Biochemist: A glutamate in a loop of the target sits among residues from our nanobody's CDR1 and CDR2. The target is a DUF3888 domain-containing protein from Bacillales, possibly just one domain of it.

Target sequence: MGQEILEATKTYYGESRLFDSERVIDIVRDEFDDKYDITVQIVTFEGPRMPPYGFDTITLRVPGFEVIKYEHKDVSDITKLPLEAN

Starting binder, numbered sequentially rather than by an antibody scheme: QVQLQESGGGLVQAGDSLRLSCAASGRTSSIHYVGWFRQAPGKEREFVAGINWSYGRTHYADFVKGRFTISRDNVKNTVYLQMNSLKPEDTAVYYCAAVDDSSASMYRRSWDYWGQGTQVTVSS

Computed backbone of the complex, before any changes:
């Protein structure tokens, strides 16, 4: 999962980004071909927990981990982000 | 592995300028991001400035914006911190730190490498 998220963020940003605090927020079965769409939220950074911040939502189709959708939101206030402790 | 070595610290007077250097060696092509930190006696280490290794984008802590400038020379594998208008409150050990661009490091919120530090002392 982490490698697939890293590849999706590289594709979206055009460069490497740090990320953490991943969480699965939705899982939907595709009726047409026995696949699942998994929606994951992450927080992205330029340096460790350093701005600019992204609050990104990624939908991945499993098996295969094709990126179906990538949504990005700029966030300027770190206290508004759902960061994982540690 | 990457090794970082700071230099350029010293004793200066309030209002003076000083330039710190952070020389990187080893697998320097793997560096993603470099930051400067400082730690005064009895205080926690605090972020000063950071720079994206490949693209040169910079970020500064609020307390140093306008007085300090971070820059890089990727031919020399060196990051600089130009410190102007120094105040006694800037007295600290200054450290450089770096983040590796490996997939394990990119899925983390910590710094991979640290230098040994260089002392900056600003007298009134």
């Amino acid at each position: 999962m982490g490698q697939e998220i890293l590849e999706a963020t590289k594709t979206y940003y055009g460069e490497s980004r740090l990320f953490d605090s991943e969480r699965v927020i939705d899982i939907v079965r595709d009726e047409f071909d026995d696949k699942y769409d998994i929606t994951v939220q992450i927080v992205t950074f330029e340096g460790p927990r350093m701005p600019p911040y992204g609050f990104d939502t990624i939908t991945l189709r499993v098996p295969g981990f094709e990126v179906i959708k990538y949504e990005h939101k700029d966030v300027s206030d770190i206290t508004k982000l759902p960061l994982e402790a540690n | 592995q990457v090794q970082l070595q700071e230099s350029g610290g010293g004793l200066v007077q309030a209002g003076d300028s000083l330039r710190l250097s952070c020389a990187a060696s080893g697998r320097t092509s793997s560096i993603h991001y470099v930051g400067w930190f400082r730690q005064a006696p009895g205080k926690e280490r605090e972020f000063v400035a950071g720079i994206n290794w490949s693209y040169g984008r910079t970020h500064y802590a609020d307390f140093v914006k306008g007085r300090f400038t971070i820059s890089r020379d990727n031919v020399k594998n060196t990051v600089y911190l130009q410190m102007n208008s120094l105040k006694p409150e800037d007295t600290a050990v200054y450290y450089c730190a770096a983040v590796d661009d490996s997939s394990a490091s990119m899925y983390r919120r910590s710094w991979d490498y640290w230098g040994q530090g260089t002392q900056v002392t600003v007298s009134s």

Structural biologist: That is the target's Glu46. All the structures and binding outcomes we discuss are computed, not measured. Each step is compared with the baseline, the best design so far.

Biochemist: In CDR3, Met106 touches the target's Leu6, Ser16, Arg17 and Leu18, with a backbone hydrogen bond to Phe19. What is the binding consequence of M106V?

Structural biologist: Reduced binding is predicted, so methionine stays. Valine keeps the backbone bond but loses the target's Ser16 and Arg17, probably because it is too short.

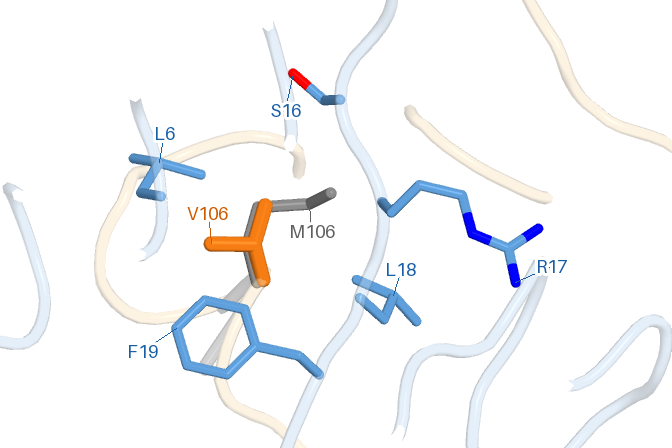
M106V, with the old side chain gray, the new one orange, and target residues Leu6, Ser16, Arg17, Leu18 and Phe19 blue. Dashes in these pictures mark polar contacts in a single prediction; the text goes by what most predictions agree on, which may be fewer bonds.

Biochemist: Its neighbour Tyr107 rests against the target's Phe19 and Glu22. Is Y107Q a downgrade?

Structural biologist: No, essentially a lateral move in the prediction, and the baseline keeps tyrosine. Glutamine retains the target's Phe19 and trades Glu22 for Gly2, perhaps an even exchange.

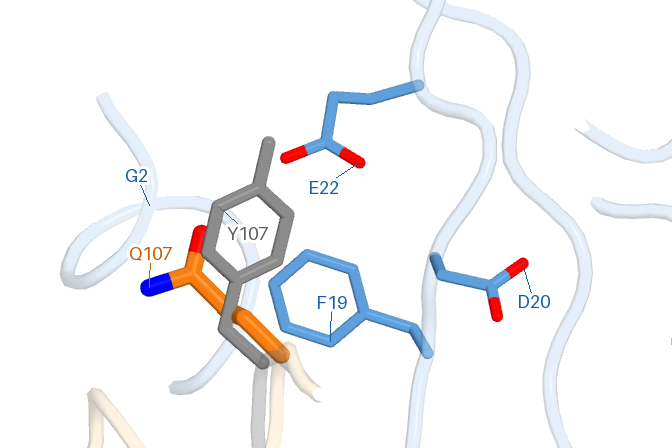
Y107Q with target residues Gly2, Phe19, Asp20 and Glu22.

Biochemist: Ser110 in CDR3 only grazes the target's Pro48. Does S110I help or hurt?

Structural biologist: It hurts predicted binding, so serine stays. Isoleucine is just as peripheral, and the binder's Arg109 gains contact with the target's Asp20. The contacts don't explain the loss.

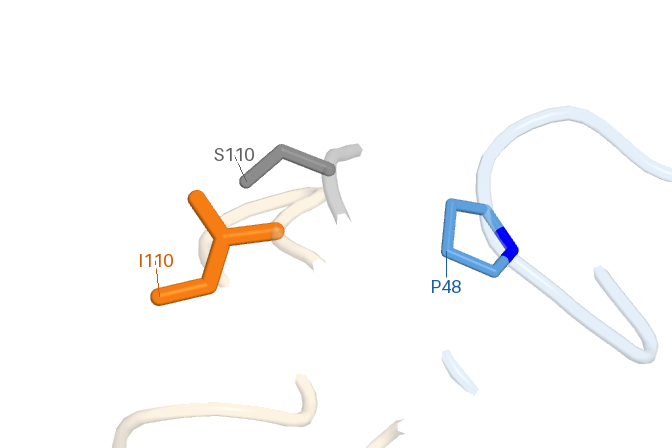
S110I with the target's Pro48.

Biochemist: Arg108 in CDR3 makes only glancing contact with the target's Leu18 and Phe19. Does R108L damage the interface?

Structural biologist: Yes, predicted binding suffers greatly, and arginine stays. Leucine settles against the target's Leu18, but that may be poor compensation for losing a long, positively charged side chain.

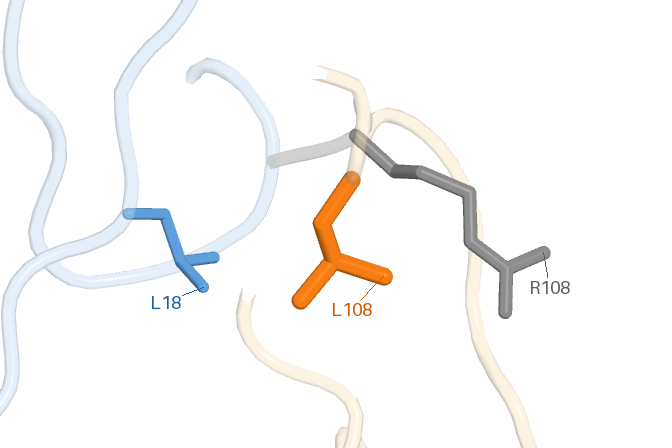
R108L with the target's Leu18.

Biochemist: In CDR1, His32 touches the target's Ser16 and Leu18 and hydrogen-bonds to the Glu46 backbone. After H32Y, does the nanobody bind more or less avidly?

Structural biologist: Less avidly, the prediction suggests, so histidine remains. Tyrosine keeps those interactions and adds a hydrogen bond to the target's Ser16 backbone and packing against Glu46. The contacts leave this decline unexplained.

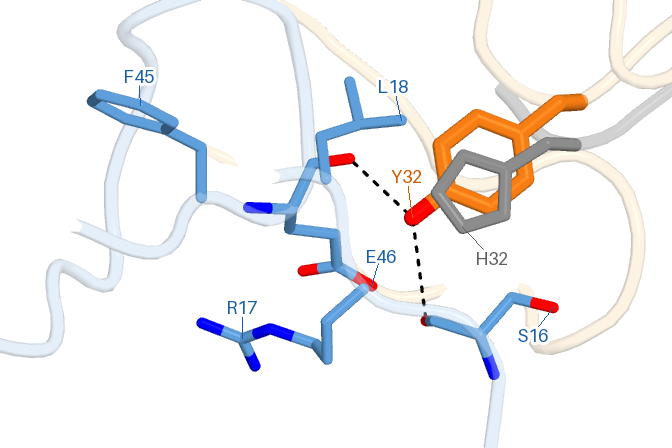
H32Y with target residues Ser16, Leu18 and Glu46.

Biochemist: Arg57 in CDR2 forms salt bridges with the target's Glu15 and Glu46. Tighter or looser after R57Y?

Structural biologist: Much looser, as modelled, so the substitution is dropped. The complex is too uncertain for its contacts to be read, but removing a positive charge beside these glutamates is a plausible cause.

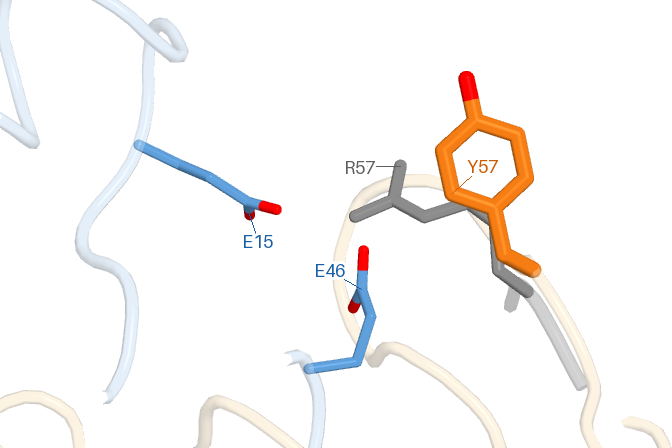
R57Y with target residues Glu15 and Glu46.

Biochemist: Arg109 in CDR3 touches the target's Asn86 and Arg49, close to the latter's positive charge. What does R109P do to binding?

Structural biologist: Enhanced binding is predicted, and this becomes the baseline. Proline lies against the target's Leu18 and Pro48. It probably relieves charge repulsion while adding compact nonpolar contact, and its ring may steady the loop.

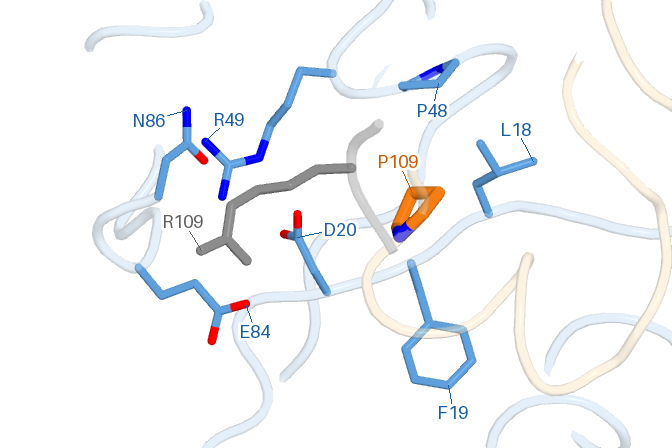
R109P with target residues Leu18, Pro48, Arg49 and Asn86.

Biochemist: Val99 in CDR3 also touches the target's Leu18 and Pro48. Should V99F count as a downgrade?

Structural biologist: Yes, a large predicted downgrade, so valine stays. Phenylalanine keeps the same partners, and the binder's Phe37 meets the target's Met50. However, the binder's His32 loses its hold on the target's Ser16, Leu18 and Glu46 backbone, suggesting that the extra bulk displaces CDR1.

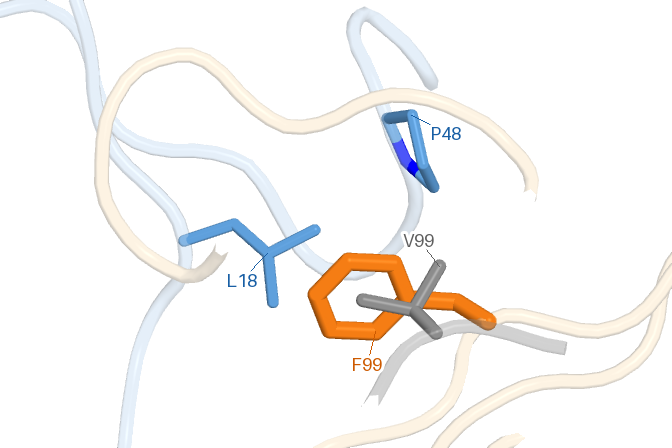
V99F with target residues Leu18 and Pro48.

Biochemist: With Pro109 beside it, the binder's Arg108 now forms salt bridges with the target's Glu22 and Glu84 and a backbone hydrogen bond with Phe19. Does R108I help or hurt?

Structural biologist: It hurts badly in the prediction and is discarded. Isoleucine merely brushes the target's Phe19 and Asp20. Although the binder's Pro109 gains contact with that phenylalanine, Met106 loses the target's Leu6, Ser16 and Arg17. Arginine's salt bridges and backbone bond probably anchor this stretch of CDR3.

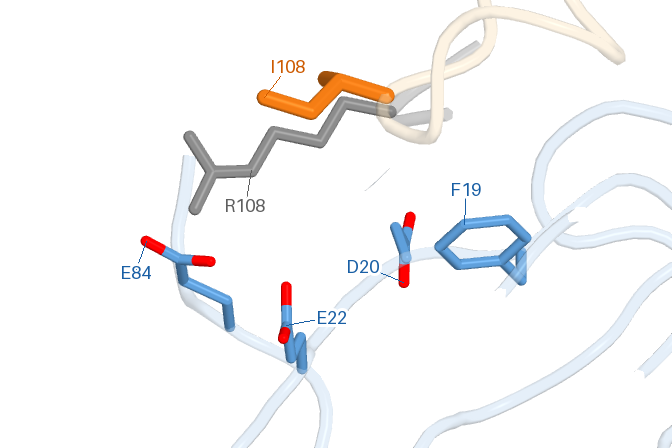
R108I with target residues Phe19, Asp20, Glu22 and Glu84.

Biochemist: The binder's Pro109 sits against the target's Leu18 and Pro48. Does P109Y damage the interface?

Structural biologist: Yes, binding is expected to suffer greatly, so proline stays. Tyrosine adds the target's Asp20 and Arg49 to those partners, and the binder's His59 and Tyr107 gain contacts too. But the binder's Arg108 loses its backbone bond to the target's Phe19, so loop geometry may matter more than added contact.

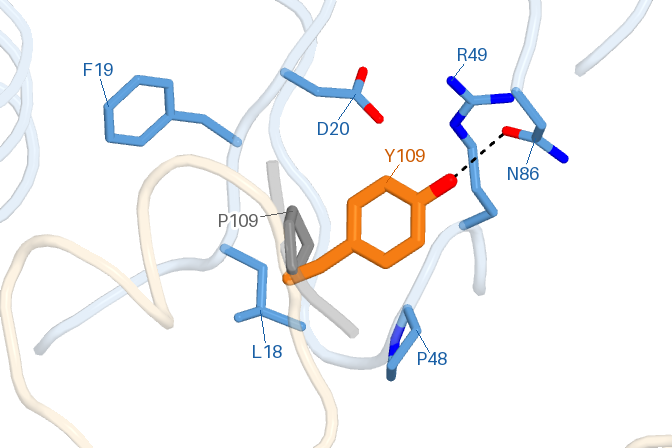
P109Y with target residues Leu18, Asp20, Pro48 and Arg49.

Biochemist: Tyr33 in CDR1 lies against the target's Glu46 and Gly47. Is binding more or less avid after Y33N?

Structural biologist: Far less avid, by the prediction, and tyrosine is retained. No reliable arrangement of the complex emerges. Presumably a small polar amide cannot replace a broad ring lying along the target's loop.

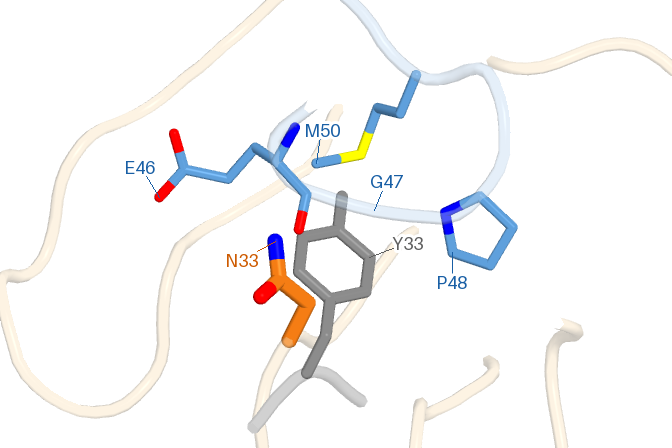
Y33N with target residues Glu46, Gly47, Pro48 and Met50.

Biochemist: Back in CDR2, Arg57 still pairs with the target's Glu15 and Glu46. Tighter or looser after R57P?

Structural biologist: Far looser, as computed, so arginine stays. Proline scarcely reaches the target's Glu46 and the salt bridges vanish, though the binder's Tyr107 picks up the target's Gly2. Like the tyrosine substitution, this points to a need for positive charge.

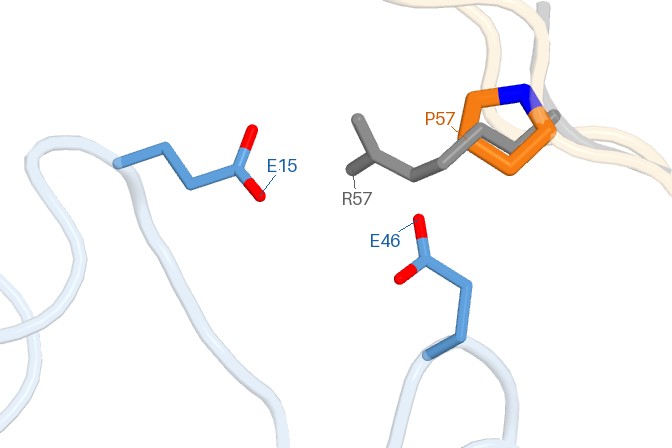
R57P with target residues Glu15 and Glu46.

Biochemist: In this baseline, the binder's Tyr107 touches the target's Phe19 and Glu22 and hydrogen-bonds to the latter. What is the consequence of Y107I?

Structural biologist: Predicted binding is enhanced, and Ile107 joins Pro109 in the baseline. Isoleucine gives up the target's Glu22 but nestles among Gly2, Leu6 and Phe19, while the binder's Arg108 gains the target's Asp20. A nonpolar side chain seems to suit this junction of helix and strand. Glutamine, on the earlier baseline, reaches the target's Gly2 but not Leu6.

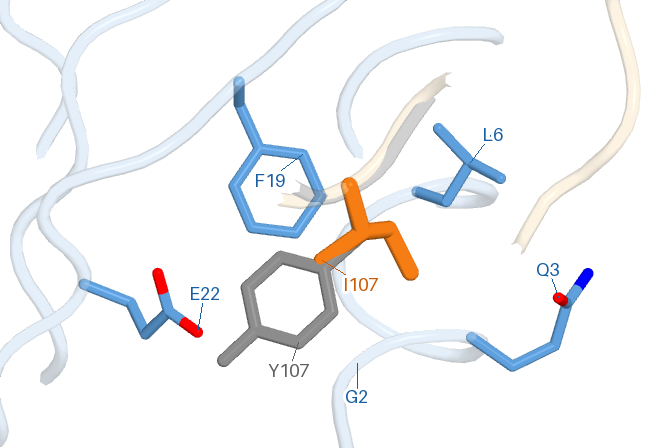
Y107I with target residues Gly2, Leu6, Phe19 and Glu22.

Biochemist: Trp111 in CDR3 leans on the target's Pro48. Is W111I a downgrade?

Structural biologist: Yes, a predicted downgrade, so tryptophan stays. Isoleucine still touches that proline, but contacts shift elsewhere. The binder's Phe37, Phe47 and Asn52 gain the target's Met50, Pro51 and Glu15, respectively. Meanwhile, the binder's His32 loses the target's Ser16 and its bond to the Glu46 backbone, and Asn52 loses its packing against that glutamate. The large ring may help seat the whole nanobody.

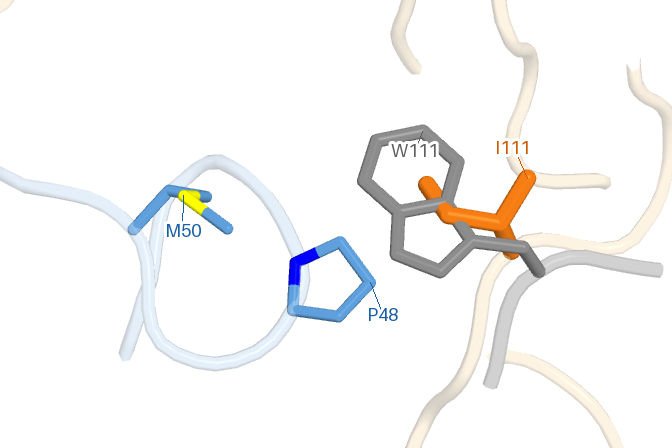
W111I with target residues Pro48 and Met50.

Biochemist: With Ile107 in place, the binder's Pro109 still touches the target's Leu18 and Pro48. Does P109Y damage this interface?

Structural biologist: Yes, modelled binding again suffers greatly, and proline remains. Tyrosine contacts the target's Pro48 and Arg49 but loses Leu18. The binder's Arg108 loses its backbone bond to the target's Phe19, its contact with Asp20 and its salt bridge to Glu22. Again, the cost seems to fall on the neighbour.

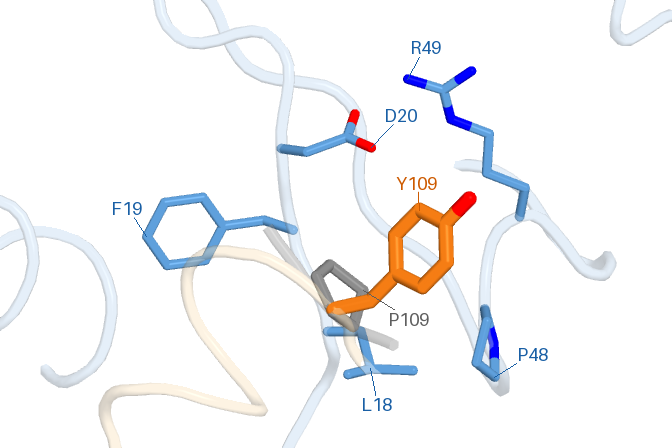
P109Y with target residues Leu18, Phe19, Pro48 and Arg49.

Biochemist: P109R returns arginine to that position, where proline meets the target's Leu18 and Pro48. Tighter or looser?

Structural biologist: Much looser in the prediction, so the baseline stands. Arginine forms a salt bridge with the target's Asp20 but sits near the like charge of Arg49, and the binder's Arg108 loses the same interactions as in the previous step. Since uncharged tyrosine also fares poorly, proline probably contributes loop shape as well as relief from repulsion.

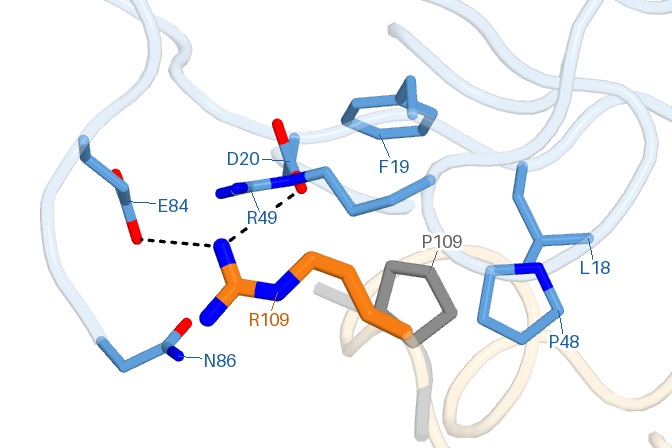
P109R with target residues Leu18, Asp20, Pro48 and Arg49.

Biochemist: Which design is best overall?

Structural biologist: The one carrying R109P and Y107I. It is predicted to bind far better than the start, and its interface is modelled with confidence.

Final binder: QVQLQESGGGLVQAGDSLRLSCAASGRTSSIHYVGWFRQAPGKEREFVAGINWSYGRTHYADFVKGRFTISRDNVKNTVYLQMNSLKPEDTAVYYCAAVDDSSASMIRPSWDYWGQGTQVTVSS

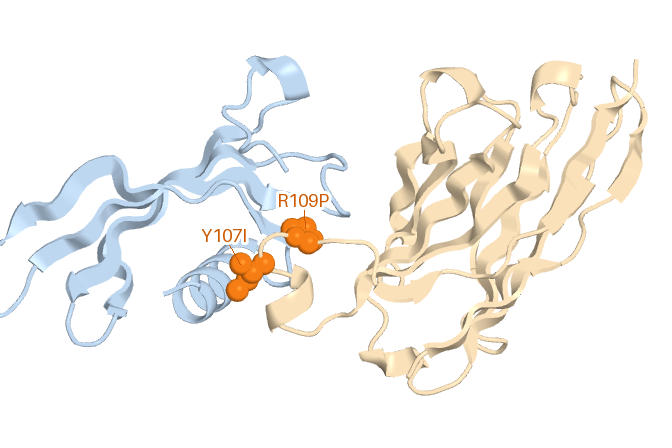
The whole final complex, with the target pale blue, the binder pale orange, and the side chains from Y107I and R109P as orange spheres.

Biochemist: So what does this target want from a binder?

Structural biologist: The predictions favor arginines facing its acidic patches: the binder's Arg57 at the target's Glu15 and Glu46, and the binder's Arg108 at the target's Glu22 and Glu84. For the nonpolar surface around the target's Leu6, Leu18 and Phe19, they favor a long methionine at binder position 106, isoleucine at 107 and proline at 109, with the backbones of 106 and 108 hydrogen-bonded to the target's Phe19. Along the target's loop from Glu46 to Pro48, they favor keeping the binder's His32, aromatic Tyr33 and Trp111, and compact Val99.

They disfavor removing the charge at binder position 57 or 108, placing arginine or tyrosine at 109, shrinking 33, 106 or 111, and adding bulk at 32, 99 or 110, at least for the substitutions examined. Extra contacts appear to be a poor trade when they cost the binder its hydrogen bonds to the target's backbone.